User: The target is bacterial 2-C-methyl-D-erythritol 2,4-cyclodiphosphate synthase: MELRIGFGFDSHEFVEGKLLILGGVEIEKDYGLKGHSDGDALLHAITDAILGALGERDIGEIFKDTDPRWKNAPSRIFLEKALEVMSEKGFNISNIDCVIVADRPKIAPHKERIKESLSKLLGIPKERISLKGKRREGFCEGNGLVCMCTVLLVKM

The starting design is a 77-residue minibinder: MSERFRRMRAAAREAVRRFRAAGGDEGRPFRVRVPGEDVEVDAVVVSSHEFPDGSTLYFVRVQPGPARYFALLEEPR

Folding the sequences together gives this model.
Amino acid sequence: MELRIGFGFDSHEFVEGKLLILGGVEIEKDYGLKGHSDGDALLHAITDAILGALGERDIGEIFKDTDPRWKNAPSRIFLEKALEVMSEKGFNISNIDCVIVADRPKIAPHKERIKESLSKLLGIPKERISLKGKRREGFCEGNGLVCMCTVLLVKM
Amino acid sequence: MSERFRRMRAAAREAVRRFRAAGGDEGRPFRVRVPGEDVEVDAVVVSSHEFPDGSTLYFVRVQPGPARYFALLEEPR
């Protein structure tokens, strides 16, 4: 049995007039995250954690910018690629622990919907997924959201 | 490297053909050869995405057992 831990991190400013999507779930309609495509910072953090546990470089190094298919791809596609690489190396997800730091929105009302979505996307039961919301508590100036994720991978 | 990718693309075309012959629906079981292995398995397509150039990426889960995935890229035709 081989165990590997990974840590992932993604942050973005809020922008008005965009959907906020976290973990594949539409959370807000009036504001979302600045960036490309759907801006799903939770999926990005999870993807980064999985690749980190595998000893891989980040998504940009795996998907060269010379292939236009990847440049604006939905966040789900990058997660699916990380899961493919994980499978090729013989690893499975044991558990995942995620933190969302933001002054808005409140995460608690959405936890079960997000965990259900992640359970389907990751192919693991909800009991192996933890999601916590935290406030910034005056930590930094700015108007944004941070997602952090740890993952434990297992190879039997 | 480029020769290996050429073989993988041919295998991907055959796998997609089998998916379509079985009905072409997400969640519907079909027989497929796992890329890079000499093993046929039952599998399901769990998602797909069409890129602007007309190519389609299929995300495939092996059945039964623990979550094990591979992707198939269908070039535009």

Where do they meet?

Advisor: The binder lays its strands across a mostly helical site, running from the target's Arg69 and Trp70 past Ile77, Glu80 and Leu83 to Ser87 and nearby loops. All structures and binding effects here are computed, not measured.

User: Call the best binder so far the parent. Does its E75L variant hold onto the target as well as before?

Advisor: No, it is predicted to hold far less well. Binder Glu75 forms a salt bridge with target Arg69. Leucine has no charge to offer, which may be why no reliable binding pose emerges.

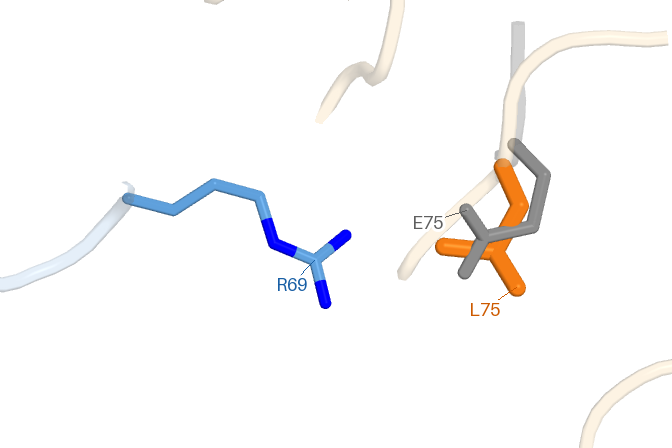
E75L overlaid on the parent's pose near target Arg69, with the old side chain gray, the new one orange and the target blue. Here and below, any dashes link polar atoms that lie close in one sampled model; the text counts only contacts that most of the models share.

User: Is F59D/A71I an upgrade or a downgrade?

Advisor: A large predicted downgrade, with uncertain docking. Binder Phe59 rests against target Glu80 and Leu83, while Ala71 hydrogen-bonds through its backbone to target Glu84. Aspartate could lose packing and repel Glu80, but the two mutations aren't separated.

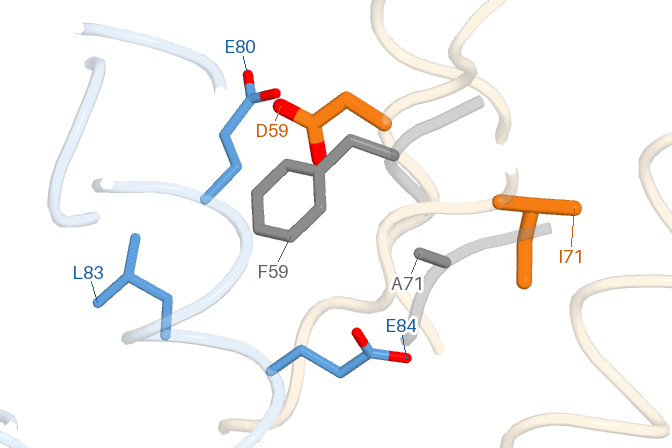
F59D/A71I on the parent's pose, with target Glu80, Leu83 and Glu84.

User: Would S48A bind any differently?

Advisor: Yes, it is expected to bind more weakly, and its placement is unclear. Binder Ser48 only grazes target Arg76, so the contacts don't explain the loss.

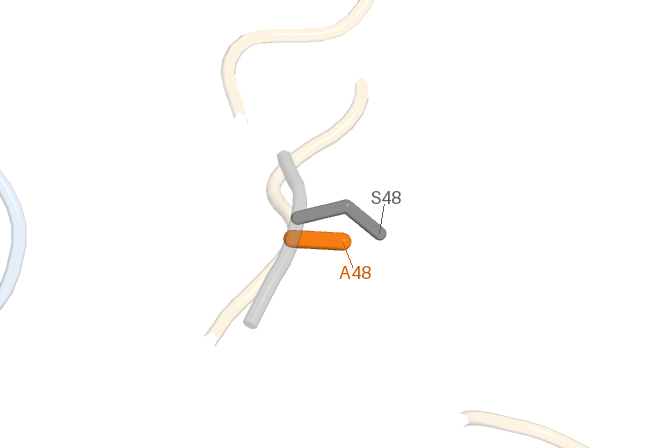
S48A, with no target residue close enough to draw.

User: Rank P66L/Y69M against the parent: which binds more strongly?

Advisor: Neither; the predictions look about equivalent. Binder Leu66 leans on target Asn92, which proline only brushes. Met69 keeps tyrosine's contact with target Leu83 and backbone hydrogen bond to Ser87, and also reaches Glu84. The binder's first helix gains contacts, but its Phe59 leaves target Leu83 and its Ala67 leaves target Gly123. Gains and losses may cancel, and neither mutation is kept.

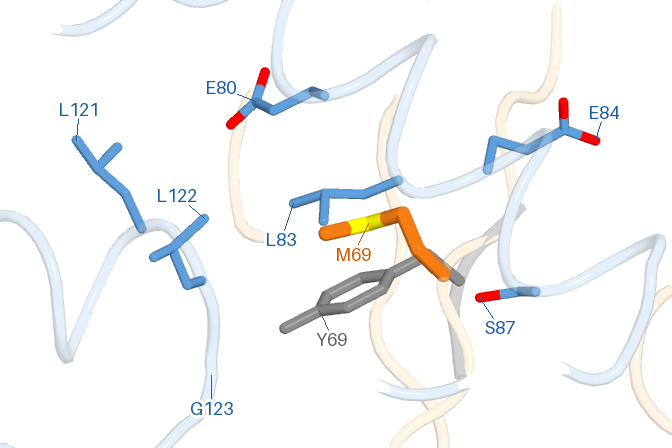
Y69M among target Leu83, Glu84, Ser87 and their neighbours.

User: Is the effect of F59I on affinity positive, negative or null?

Advisor: Strongly negative in the prediction, leaving no dependable pose. Shorter, branched isoleucine probably cannot span target Glu80 and Leu83 as the flat ring does.

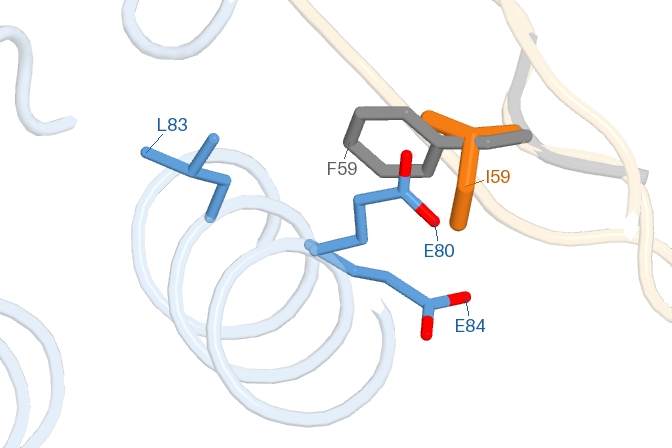
F59I on the parent's pose, with target Glu80, Leu83 and Glu84.

User: Would H49V outcompete the parent?

Advisor: No, it is predicted to lose badly, without docking convincingly. Binder His49 lies against target Pro74 and Ile77. Valine is more hydrophobic, but probably lacks the reach and shape this patch needs.

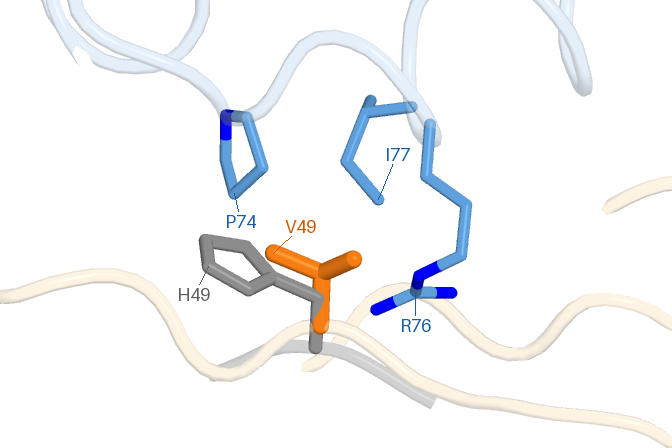
H49V on the parent's pose, with target Pro74, Arg76 and Ile77.

User: Does R13E/A71V hold on as well as the parent?

Advisor: Yes, it is predicted to hold even better, and becomes the parent. Binder Val71 keeps the backbone hydrogen bond to target Glu84, and its larger side chain now presses against that residue. Binder Ala67 trades contact with target Gly123 for a backbone hydrogen bond to Asn92. Position 13 makes no lasting target contact either way, though its contribution can't be excluded.

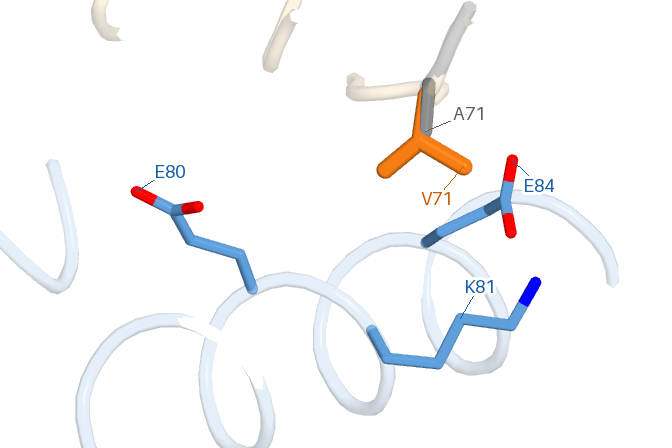
A71V beside target Glu80, Lys81 and Glu84.

User: Is D53S an upgrade or a downgrade?

Advisor: A steep predicted downgrade, with no settled pose. In this parent, the loop residue Asp53 both touches target Arg69 and forms a salt bridge with it. Neutral serine presumably cannot replace that attraction.

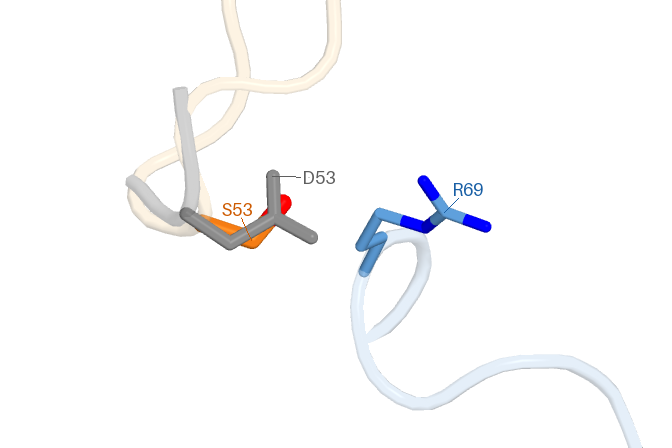
D53S on the parent's pose, with target Arg69.

User: Would L57K/V71R change how it binds?

Advisor: Yes, modelled binding is weaker. Binder Lys57 gains a salt bridge to target Glu80 and still touches Ile77, but loses leucine's contact with Trp70. Binder Arg71 adds a bridge to target Glu84 while approaching the like-charged Lys81. Elsewhere, binder Asp53 and Ser55 lose their bonds to target Arg69. The new salt bridges apparently don't repay the disruption.

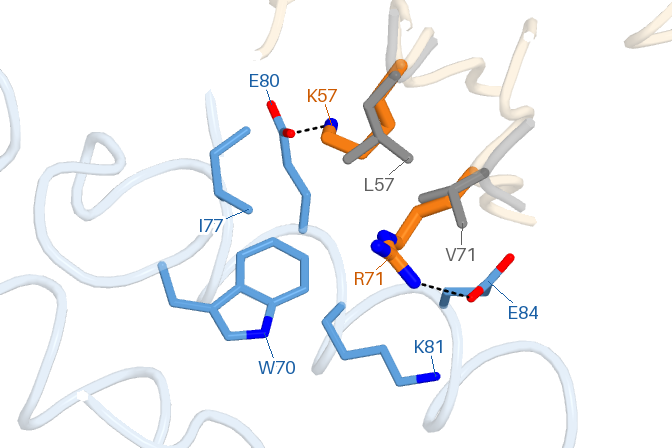
L57K/V71R with target Trp70, Ile77, Glu80, Lys81 and Glu84.

User: Which binds more strongly, L73Y/E75Q or the parent?

Advisor: The parent, by a wide computed margin; the variant can't be placed reliably. Binder Leu73 and Glu75, on the fourth strand, both meet target Arg69. Glutamine removes the charge, echoing E75L, though tyrosine's bulk could also matter.

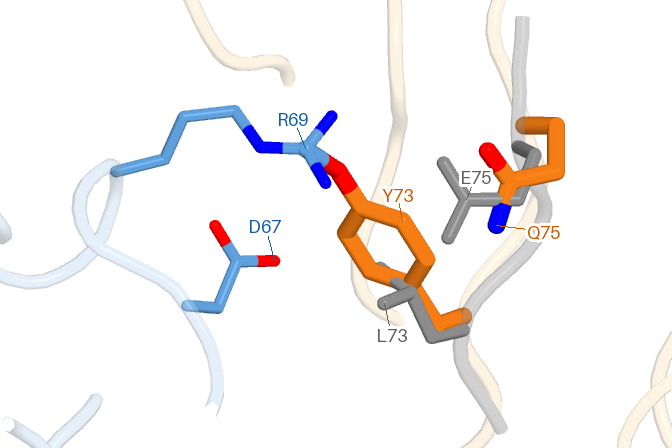
L73Y/E75Q near target Asp67 and Arg69.

User: Is S47N positive, negative or null for affinity?

Advisor: Its predicted effect is sharply negative, with doubtful docking. Binder Ser47, on the second strand, hydrogen-bonds to target Arg76 and Glu80. Asparagine is also polar, but may be too large for that geometry.

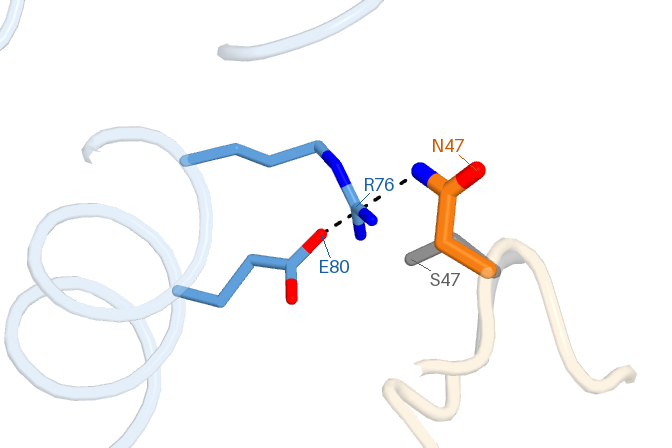
S47N beside target Arg76 and Glu80.

User: Would D53R beat the parent to the target?

Advisor: No, it is expected to lose heavily, and finds no clear pose. Reversing the charge likely turns attraction to target Arg69 into repulsion.

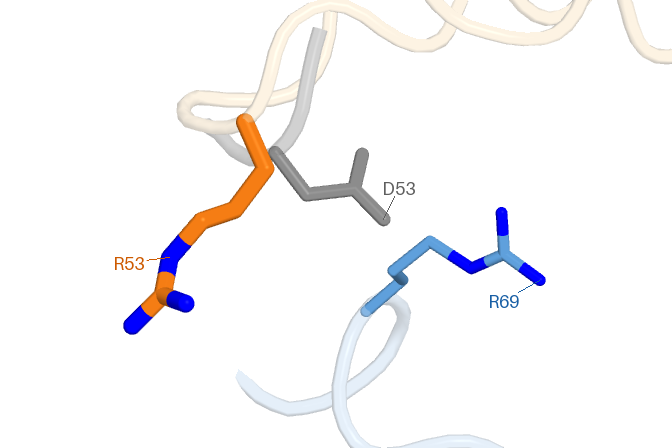
D53R on the parent's pose, with target Arg69.

User: Does S47E/D53Y hold on as well as before?

Advisor: No, its predicted hold is far weaker and its position uncertain. Glutamate puts a long acidic side chain where serine bonds to target Glu80, and tyrosine removes the charge pairing with target Arg69. Either could be responsible.

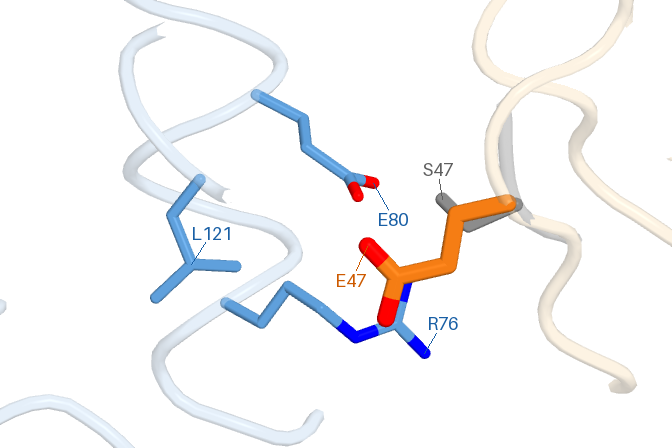
S47E on the parent's pose, with target Arg76, Glu80 and Leu121.

User: F51W/D53E: upgrade or downgrade?

Advisor: A major predicted downgrade, with no trustworthy pose. Binder Phe51 and Asp53 both sit against target Arg69. The mutations preserve aromatic character and charge but add size, suggesting a tight fit at one or both positions.

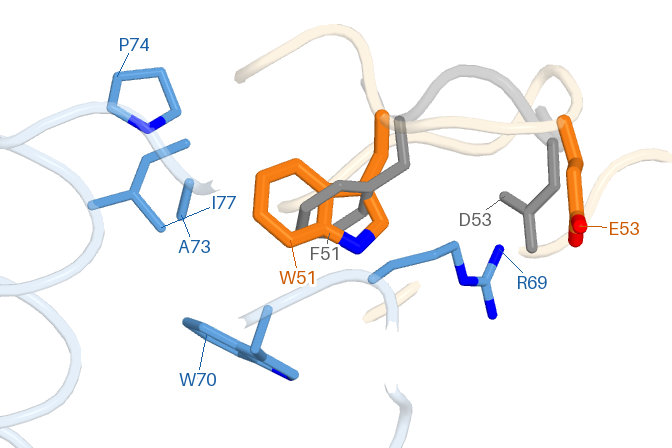
F51W/D53E with target Arg69, Trp70 and nearby residues.

User: Would A11V bind any differently?

Advisor: Yes, far more strongly by prediction, making it the parent. Neither alanine nor valine at this position in the binder's first helix steadily touches the target. Yet on the same helix, Phe5 now meets target Ser87 and Glu88, and Arg9 forms a salt bridge with target Glu84. Valine's extra bulk may shift how the helix sits.

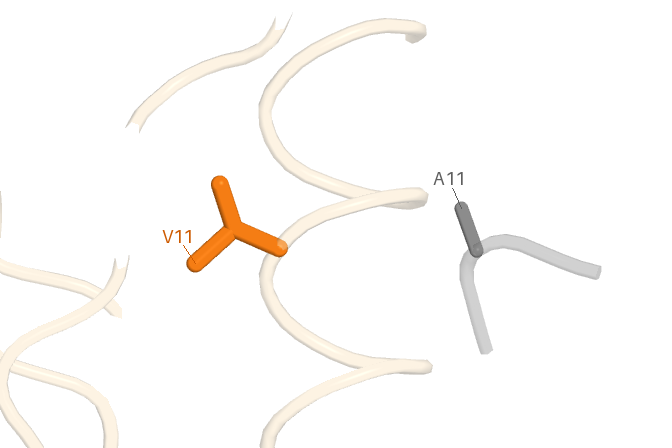
A11V with the old binder laid onto the new pose and no target residue close enough to draw.

User: Rank F70N against this parent.

Advisor: The variant appears stronger in the prediction and is carried forward. Binder Phe70 hardly reaches target Glu84, whereas Asn70 nestles against target Leu83 and hydrogen-bonds to Ser87 through both backbone and side chain. A small amide seems well suited to that hydroxyl. Nearby contacts rearrange too, with binder Arg61 gaining a bond to the backbone of target Leu121.

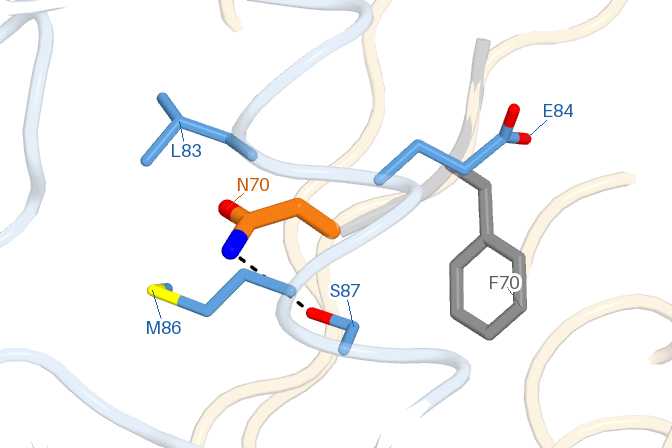
F70N with the old binder laid onto the new pose, beside target Leu83, Glu84, Met86 and Ser87.

User: Is F59R/N70H positive, negative or null for affinity?

Advisor: Negative, as computed. Binder Arg59 gains a salt bridge to target Glu80 and a bond to the Leu121 backbone, but gives up phenylalanine's contact with Leu83. Binder His70 lacks the side-chain bond to target Ser87, and binder Arg61 loses its bonds to target Lys120 and Leu121. Either mutation could contribute.

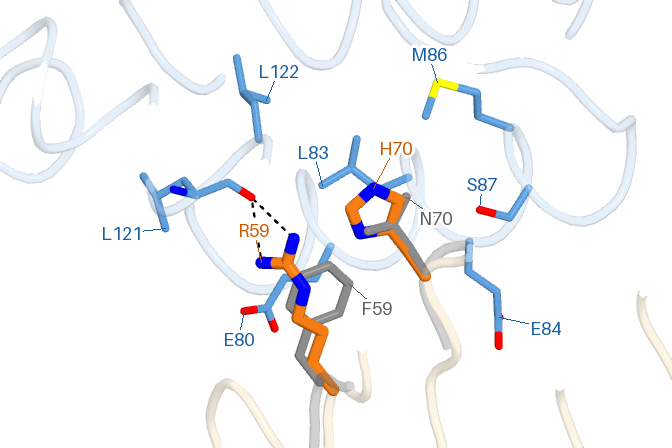
F59R/N70H with target Glu80, Leu83, Ser87, Leu121 and their neighbours.

User: Would L57Y outcompete the parent?

Advisor: Plausibly not; they are predicted to be evenly matched, so the parent stays. Binder Tyr57 keeps leucine's contact with target Trp70 but loses Ile77. Aromatic packing may make up the difference.

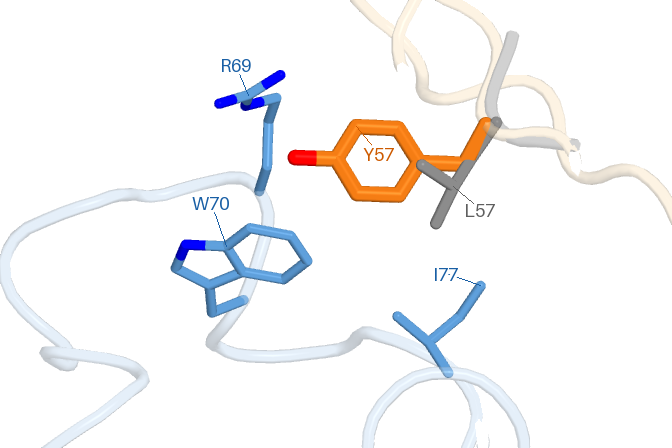
L57Y beside target Arg69, Trp70 and Ile77.

User: Does N70H alone hold on as well as the parent?

Advisor: No, it is predicted to hold less well. Binder His70 only skims target Glu84, losing asparagine's contact with Leu83 and its hydrogen bonds to Ser87. Histidine and phenylalanine both trail asparagine, suggesting that a ring fits poorly here.

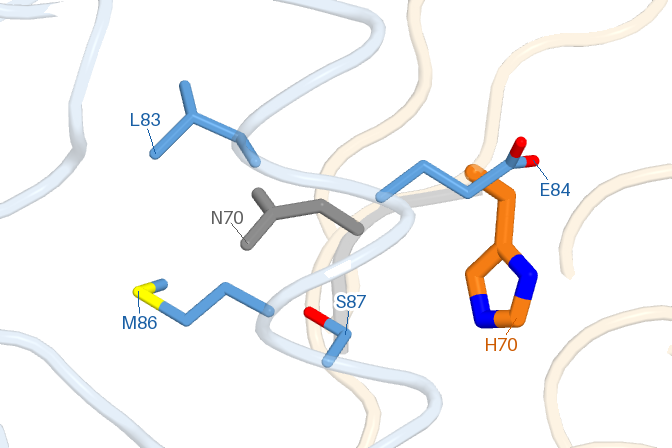
N70H with target Leu83, Glu84, Met86 and Ser87.

User: Which design is best overall?

Advisor: The one carrying A11V/R13E/F70N/A71V, predicted to bind far better than the start and with a confidently modelled interface: MSERFRRMRAVAEEAVRRFRAAGGDEGRPFRVRVPGEDVEVDAVVVSSHEFPDGSTLYFVRVQPGPARYNVLLEEPR

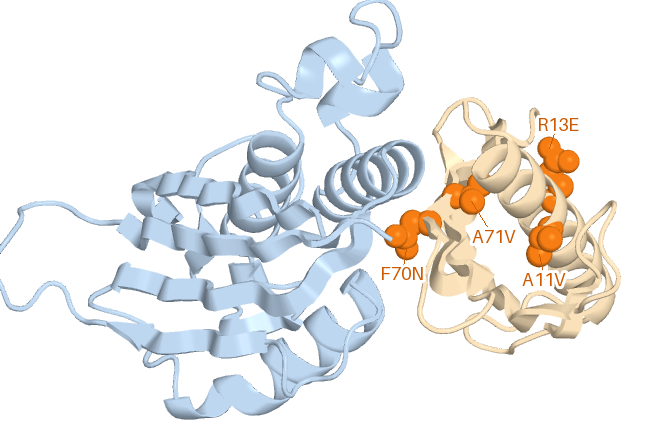
The final complex, with the target pale blue, the binder pale orange and the mutated side chains as orange spheres.

User: What does this target want from a binder?

Advisor: The predictions favor acidic partners around target Arg69, especially binder Asp53, with Phe51 and Ser55 alongside. Removing the charge of binder Glu75 also fares badly, although Glu74 makes that salt bridge in the final design.

In the middle, they favor a small polar Ser47 on the binder facing target Arg76 and Glu80, His49 against target Pro74 and Ile77, leucine or tyrosine at 57 against target Trp70, and Phe59 across target Glu80 and Leu83. Toward target Glu84 and Ser87, they favor the binder's compact Asn70, Val71 as tested with Glu13, and Val11, which seems to bring Phe5 and Arg9 into play.

They disfavor losing or reversing negative charge near target Arg69, enlarging binder Ser47, replacing the binder's rings at 49 and 59 with short branched side chains, and putting a ring at its position 70. Variants that trade hydrophobic packing for new salt bridges are also predicted to bind less well.